Scientist: A phenylalanine on a target loop, ringed by binder side chains, marks this site. The target is a thioredoxin domain-containing protein from Eubacteriales: MGEKTTITIENKEQYEQLIMEKDPVILYFSSLNCNVCQAVFPKLMTLVNDYSIPVAKINVDEQLEIAGQSLVFTVPTILIMYEGKEVLRESRFIDFSNIARTLEFVFCNNIQ

The starting design is a 63-residue minibinder: SLYRLFQELDPDDPKFAIKFKRILKKYLDNGYLSRKRYDKLIGLSPEELKKAFEYGGKYLENQ

Backbone model:
């Protein structure tokens, strides 16, 4: 069971350490007053349940520098990081088929 | 928070580019956006600005 599948980013140093490790990670940019974010997050978590990839939650109202440096101007925004690089970005109208396809590519389709 | 200003933008607003650039300046002045990325963003055409707003910074990384 992935009790460590969700991380809440509380500061820039934590975020930078996570990115420096170069392990696969999903960055989930949201705000507390975002109704679309509330609908999107459960769908994201259902999709990633079949993969060993953590989801790092970033509250854009609290992490203004991280959001600005990541050039995230809308929420929800989902980034997939692989080998220290952004390999997928979905913003506003999230295409979960693209997310699933990218995860299959990263993890070699060995999810059964 | 300053981020809320982005959430209030309408990309179909005739004044979108002006409003977005004003918010980007506030981000620059507060240290939330680097001068280099600010300069690239404000140099974009109105249509390019709309894409950068809607689809994020990936648009800029391909330059």
């Amino acid at each position: 069971m992935g009790e460590k599948t969700t991380i809440t980013i509380e500061n820039k140093e934590q975020y930078e350490q996570l990115i420096m490790e170069k392990d696969p990670v999903i960055l989930y940019f949201s705000s507390l007053n975002c109704n679309v974010c509330q609908a999107v997050f459960p769908k994201l978590m259902t999709l990633v349940n079949d993969y060993s990839i953590p989801v790092a939650k970033i509250n854009v109202d609290e992490q203004l520098e991280i959001a600005g440096q990541s050039l995230v101007f809308t929420v929800p925004t989902i980034l997939i990081m692989y080998e220290g690089k952004e390999v997928l970005r979905e913003s506003r109208f999230i295409d979960f088929s693209n997310i699933a396809r990218t995860l299959e590519f990263v993890f070699c389709n060995n999810i059964q | 928070s300053l981020y809320r200003l982005f959430q209030e933008l309408d990309p179909d607003d005739p004044k979108f580019a002006i409003k977005f650039k004003r918010i980007l300046k506030k981000y620059l002045d507060n240290g939330y956006l680097s001068r280099k990325r600010y300069d690239k963003l404000i140099g974009l055409s109105p249509e390019e600005l709309k894409k950068a707003f809607e689809y994020g910074g990936k648009y800029l990384e391909n330059q």

How do they meet?

Colleague: That residue is target Phe73, and binder Tyr3, Phe6, Phe20, Leu24 and Phe53 surround it. Tyr3 also hydrogen bonds to the backbone of the same target loop. All structures and binding changes here are computed, not measured. Each variant is built from and compared with the reference, the best design so far.

Scientist: What does L44Y do to target engagement?

Colleague: It probably weakens it, so the starting design remains the reference. Neither leucine nor tyrosine at this binder loop position touches the target consistently, so the contacts don't explain the loss.

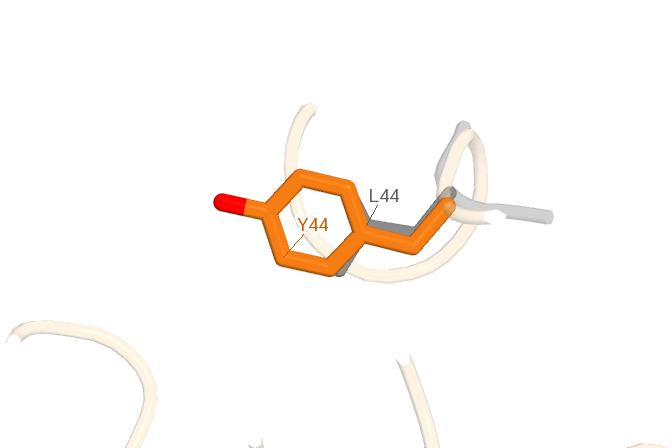
L44Y, with the old side chain gray and the new one orange; target residues, otherwise blue, are too distant to appear. Each close-up shows one of several predicted models, with close polar atoms joined by dashes; the text counts only contacts that most of the models share.

Scientist: Is the Y27F variant a better binder than the reference?

Colleague: Yes, it is predicted to be, and it becomes the reference. Either ring, on binder helix 2, lies against target Gly68. Glycine leaves the helix backbone exposed, and that surface may suit a ring with no hydroxyl to keep solvated.

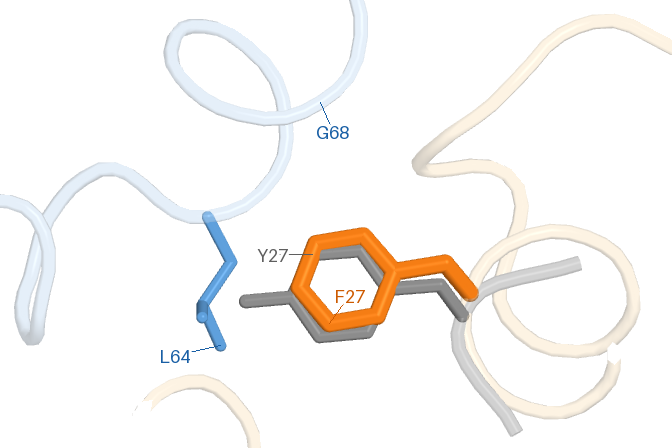
Y27F beside target Leu64 and Gly68.

Scientist: Do F20I, G31S and Y32K together compromise binding?

Colleague: Yes, predicted binding suffers greatly, and the variant cannot be placed reliably. In the reference, binder Phe20 meets target Phe73, while binder Tyr32, next to Gly31 in a loop, covers target Leu64 and Glu65. Losing both rings may matter, but no substitution is isolated.

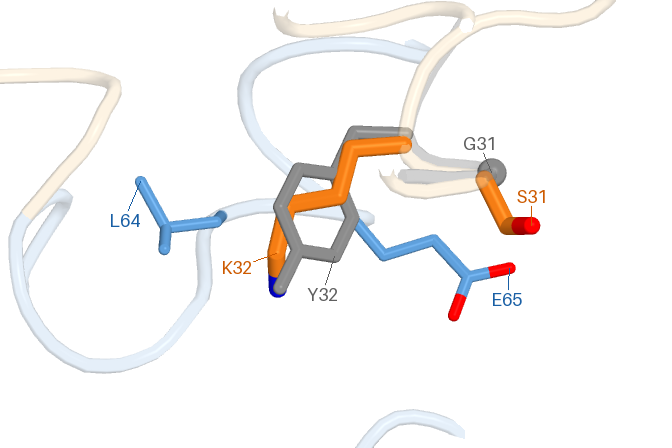
Y32K and G31S laid onto the reference pose, near target Leu64 and Glu65.

Scientist: Would the F27L variant lose grip on the target?

Colleague: Yes, its modelled grip loosens sharply, so Phe27 stays. Leucine gives up the contact with target Gly68 and only grazes target Phe73. Binder Tyr3 also loses its hydrogen bond to target Thr74 and its packing against Val75. A flat ring seems to seat the binder better than a branched side chain.

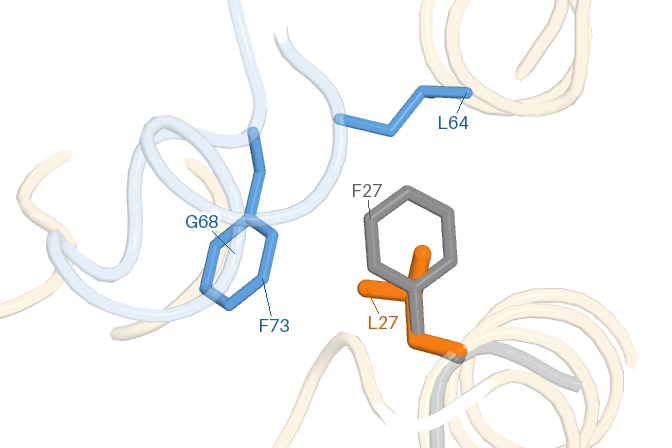
F27L with target Leu64, Gly68 and Phe73.

Scientist: Predict the consequence of R37A for engagement.

Colleague: Probably no change, and the reference stands. Arg37, on binder helix 3, hydrogen bonds to the backbone of target Gln69 and rests on target Leu71. Alanine loses the bond and most of that packing, but binder Leu41 now meets target Phe73, perhaps compensating.

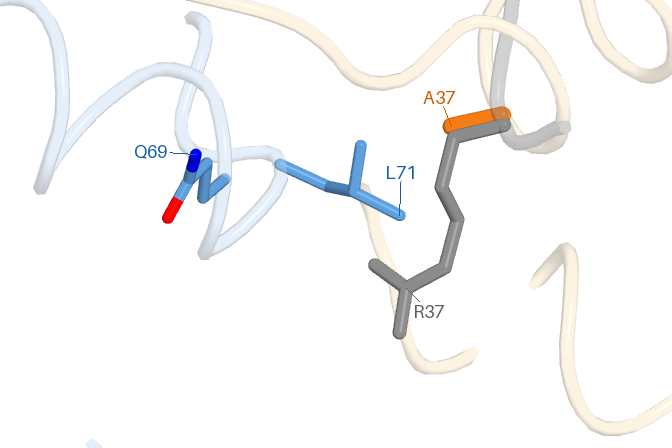
R37A opposite target Gln69 and Leu71.

Scientist: Does Q7E make a better binder?

Colleague: No, the two are predicted to be on par, so the reference is unchanged. Gln7, on binder helix 1, hydrogen bonds to target Ser31. Glutamate drops that bond and puts a negative charge near target Asp61, apparently at little net cost.

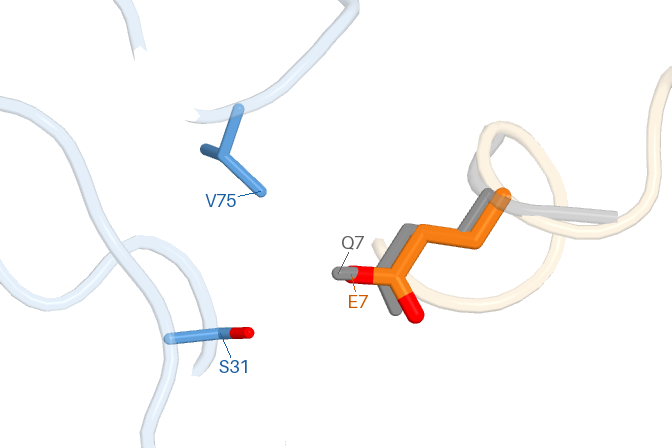
Q7E with target Ser31 and Val75.

Scientist: Tell me if R37K compromises binding.

Colleague: No, computed binding is about the same, and Arg37 stays. Lysine, also long and positive, preserves the bond to target Gln69 and the packing on target Leu71. Since alanine does as well, that bond looks dispensable.

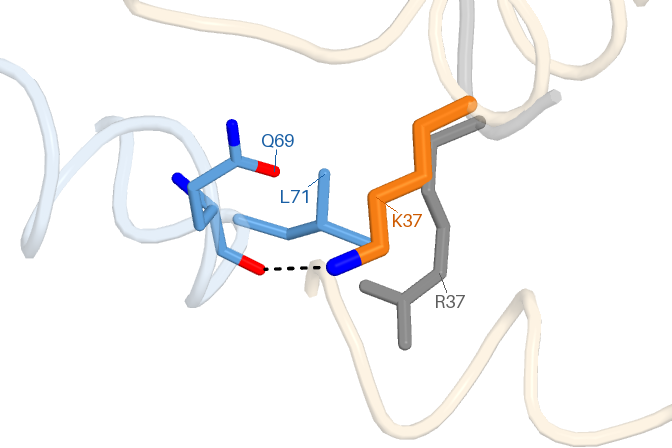
R37K beside target Gln69 and Leu71.

Scientist: Would a variant with F6I, R37Y and K58G lose grip?

Colleague: Yes, a much looser grip is expected. Binder Ile6 still reaches target Phe73, and binder Tyr37 keeps target Leu71 but lacks the bond to Gln69. Binder position 58 only skims the target either way, though glycine could destabilize helix 5. Binder Ser1 stops packing on target Asp61, and binder Gln7 loses target Ser31, suggesting that helix 1 sits differently.

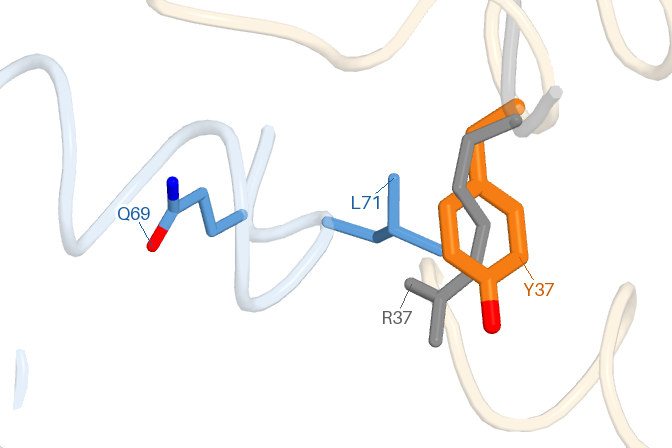
R37Y with target Gln69 and Leu71.

Scientist: How do F6L, G31K and Y32E affect engagement?

Colleague: It is probably far weaker. Binder Leu6 retains target Phe73, and binder Glu32 retains the tyrosine's contacts, but now sets an acid against target Glu65. Binder Lys31 finds no lasting partner, and Gln7 again loses its bond to target Ser31. Charge repulsion or the missing rings could be responsible.

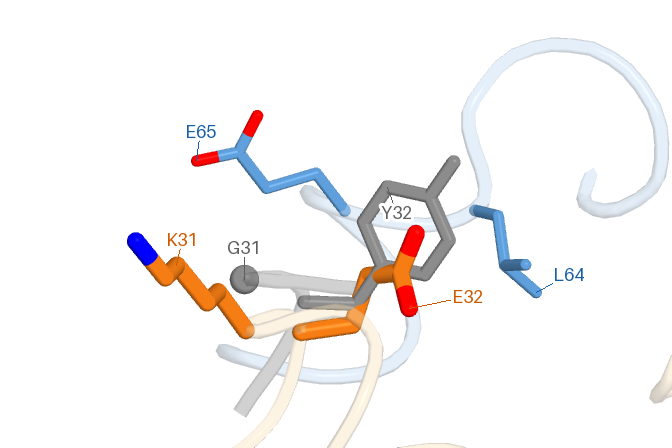
Y32E and G31K near target Leu64 and Glu65.

Scientist: Is the F53Y version better than the reference?

Colleague: No, they are level in the predictions, so Phe53 remains. Both rings, on binder helix 4, lie against target Phe73 and Thr74. The hydroxyl seems to fit without adding anything.

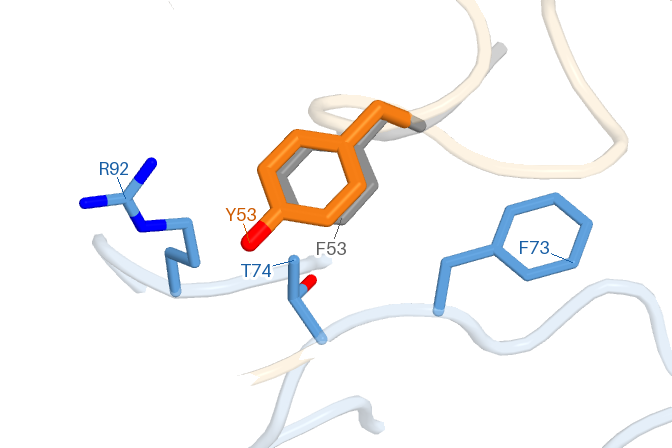
F53Y with target Phe73, Thr74 and Arg92.

Scientist: Does L24Y compromise binding?

Colleague: Yes, severely, according to the predictions. Tyrosine on binder helix 2 still contacts target Phe73, and binder Phe27 gains target Leu64. However, binder Gln7 loses its bond to target Ser31, and binder Glu54 its salt bridge to target Arg92. The larger side chain may crowd the pocket and displace contacts around it.

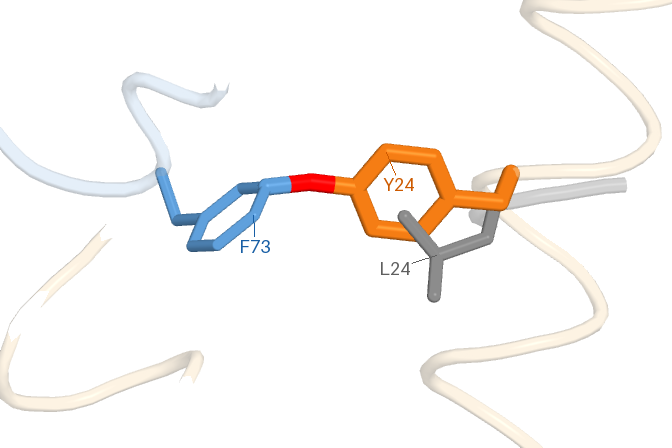
L24Y against target Phe73.

Scientist: Would F6I, A52M and F53Y loosen the grip?

Colleague: Yes, the computed grip is much looser. Binder Met52 gains packing on target Phe73 and binder Ile6 maintains it, but Tyr53 now hardly reaches that target loop. Binder Ser1 loses its packing and Gln7 its hydrogen bond. F53Y alone is neutral, which points to the other substitutions or to the combination.

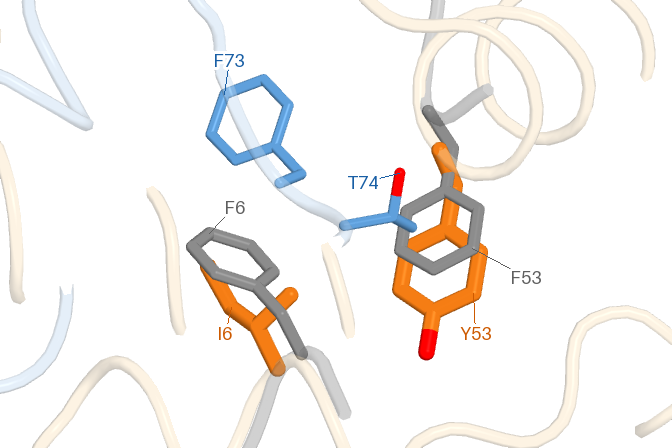
F53Y and F6I around target Phe73 and Thr74.

Scientist: What follows for engagement from Q7E, I23V and L41I?

Colleague: Probably stronger engagement, and all three enter the reference. Ile41, on binder helix 3, packs against target Phe73, which leucine only brushes. Binder Glu7 here keeps the bond to target Ser31 despite nearby Asp61, binder Val23 has no steady target partner, and binder Phe27 gains target Leu64. Fuller enclosure of Phe73 is a plausible reason, though no variant tests L41I alone.

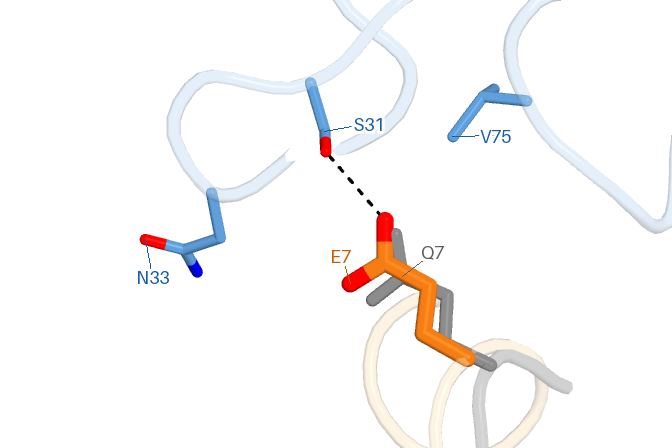
Q7E among target Ser31, Asn33 and Val75.

Scientist: Do Y3M, R4Q and F6V give a better binder?

Colleague: No, a far poorer one is predicted. Binder Tyr3 nestles among target Val60, Ala67, Val72, Phe73 and Val75 while bonding to the loop backbone. Methionine has no hydroxyl and reaches only target Val60 and Asp61. Binder Val6 scarcely meets target Phe73, binder Gln4 loses the arginine's faint contacts, and binder Ser1 and Glu7 lose their hydrogen bonds. Helix 1 seems to lose much of its hold.

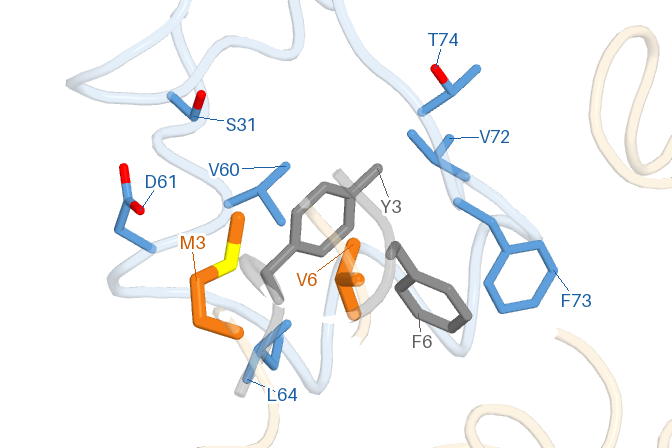
Y3M and F6V with target residues including Val60, Asp61 and Phe73.

Scientist: Is binding compromised by E7R, L24P and E54A?

Colleague: Yes, modelled binding falls steeply, and the pose shifts. Binder Arg7 loses target Ser31, binder Pro24 leaves target Phe73, and binder Ala54 cannot form the salt bridge to target Arg92. Proline may also distort helix 2, but these effects cannot be separated.

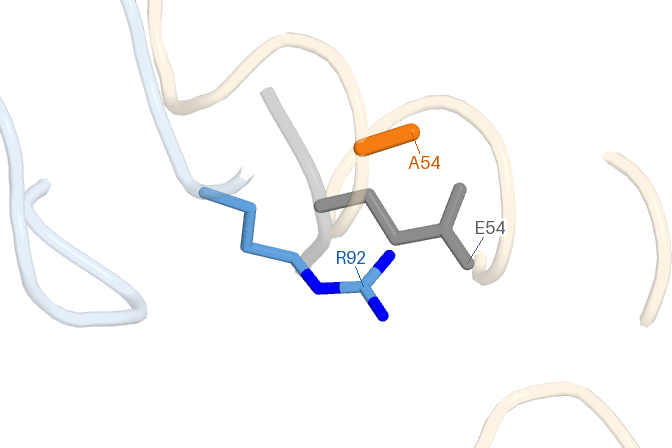
E54A opposite target Arg92.

Scientist: With E7R, F20S and L33D, would the binder lose grip?

Colleague: Yes, its grip is expected to loosen greatly, and no reliable arrangement emerges. In the reference, binder Glu7 bonds to target Ser31, binder Phe20 touches target Phe73, and binder Leu33 skirts target Gly68 and Leu71. Making two hydrophobic residues polar could undermine the pocket or the fold.

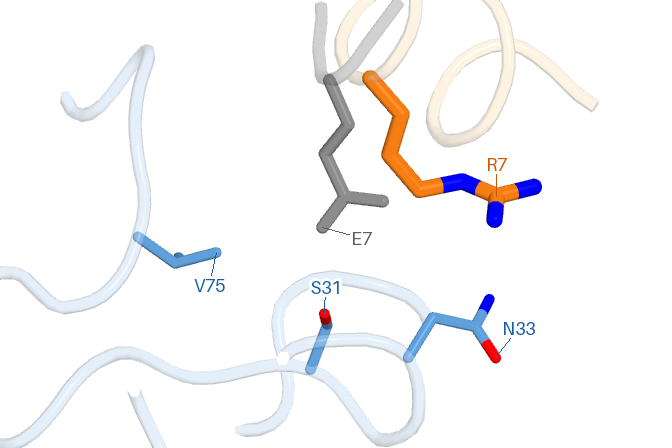
E7R laid onto the reference pose, near target Ser31, Asn33 and Val75.

Scientist: Predict engagement for Y3W, F6L and L60F.

Colleague: Probably weaker, so the reference holds. Binder Trp3 packs broadly, from target Val60 and Leu64 to the Phe73 loop, but lacks the tyrosine's hydrogen bonds to that backbone. Binder Leu6 and Phe60 keep target Phe73 and Leu71, respectively, and binder Glu54 gains a backbone bond to target Thr74. Bulk may be a poor replacement for the hydroxyl, although the other substitutions could contribute.

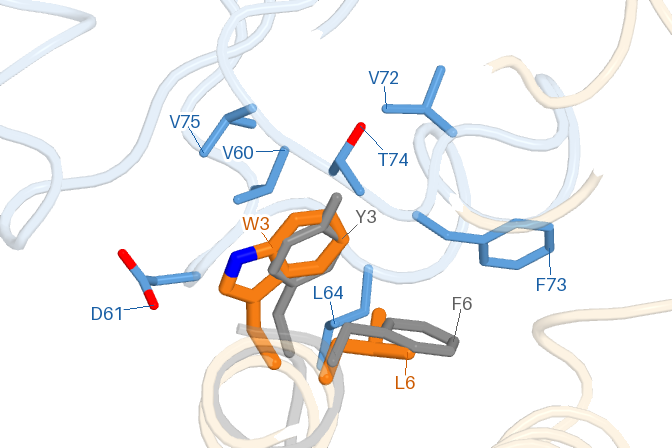
Y3W and F6L with target residues including Val60, Leu64, Phe73 and Thr74.

Scientist: Which design comes out best overall?

Colleague: The one carrying Q7E, I23V, Y27F and L41I, predicted to bind far better than the start, with a confidently modelled interface: SLYRLFEELDPDDPKFAIKFKRVLKKFLDNGYLSRKRYDKIIGLSPEELKKAFEYGGKYLENQ

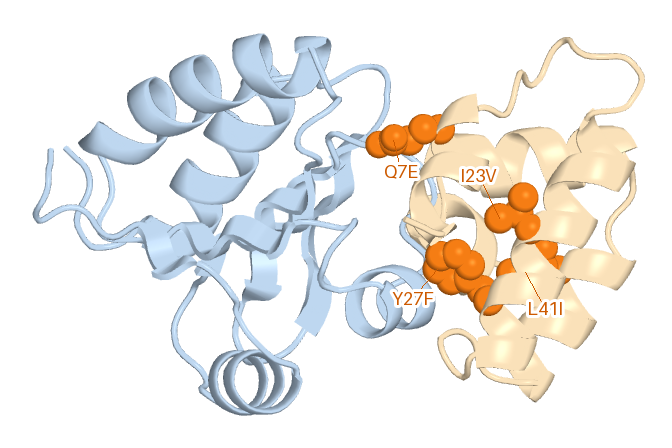
The final complex, with the target pale blue, the binder pale orange and the changed side chains as orange spheres.

Scientist: So what does this target want from a binder?

Colleague: The predictions favor a hydrophobic pocket around target Phe73, lined by binder Phe6, Phe20, Leu24, Ile41 and either phenylalanine or tyrosine at 53. They favor tyrosine at binder position 3, combining packing with bonds to the target backbone, and phenylalanine at 27 over target Gly68. At the rim, the best design keeps binder Tyr32 on target Leu64 and Glu65, and binder Glu54 paired with target Arg92. Binder position 7 accepts glutamine or glutamate, and 37 accepts arginine, lysine or alanine.

In the binder, they disfavor leucine at 27 and tyrosine at 24 or 44. Replacing the aromatic residues at 3, 6, 20 or 32, or putting proline into helix 2, also looks costly, though that evidence comes only from combined substitutions.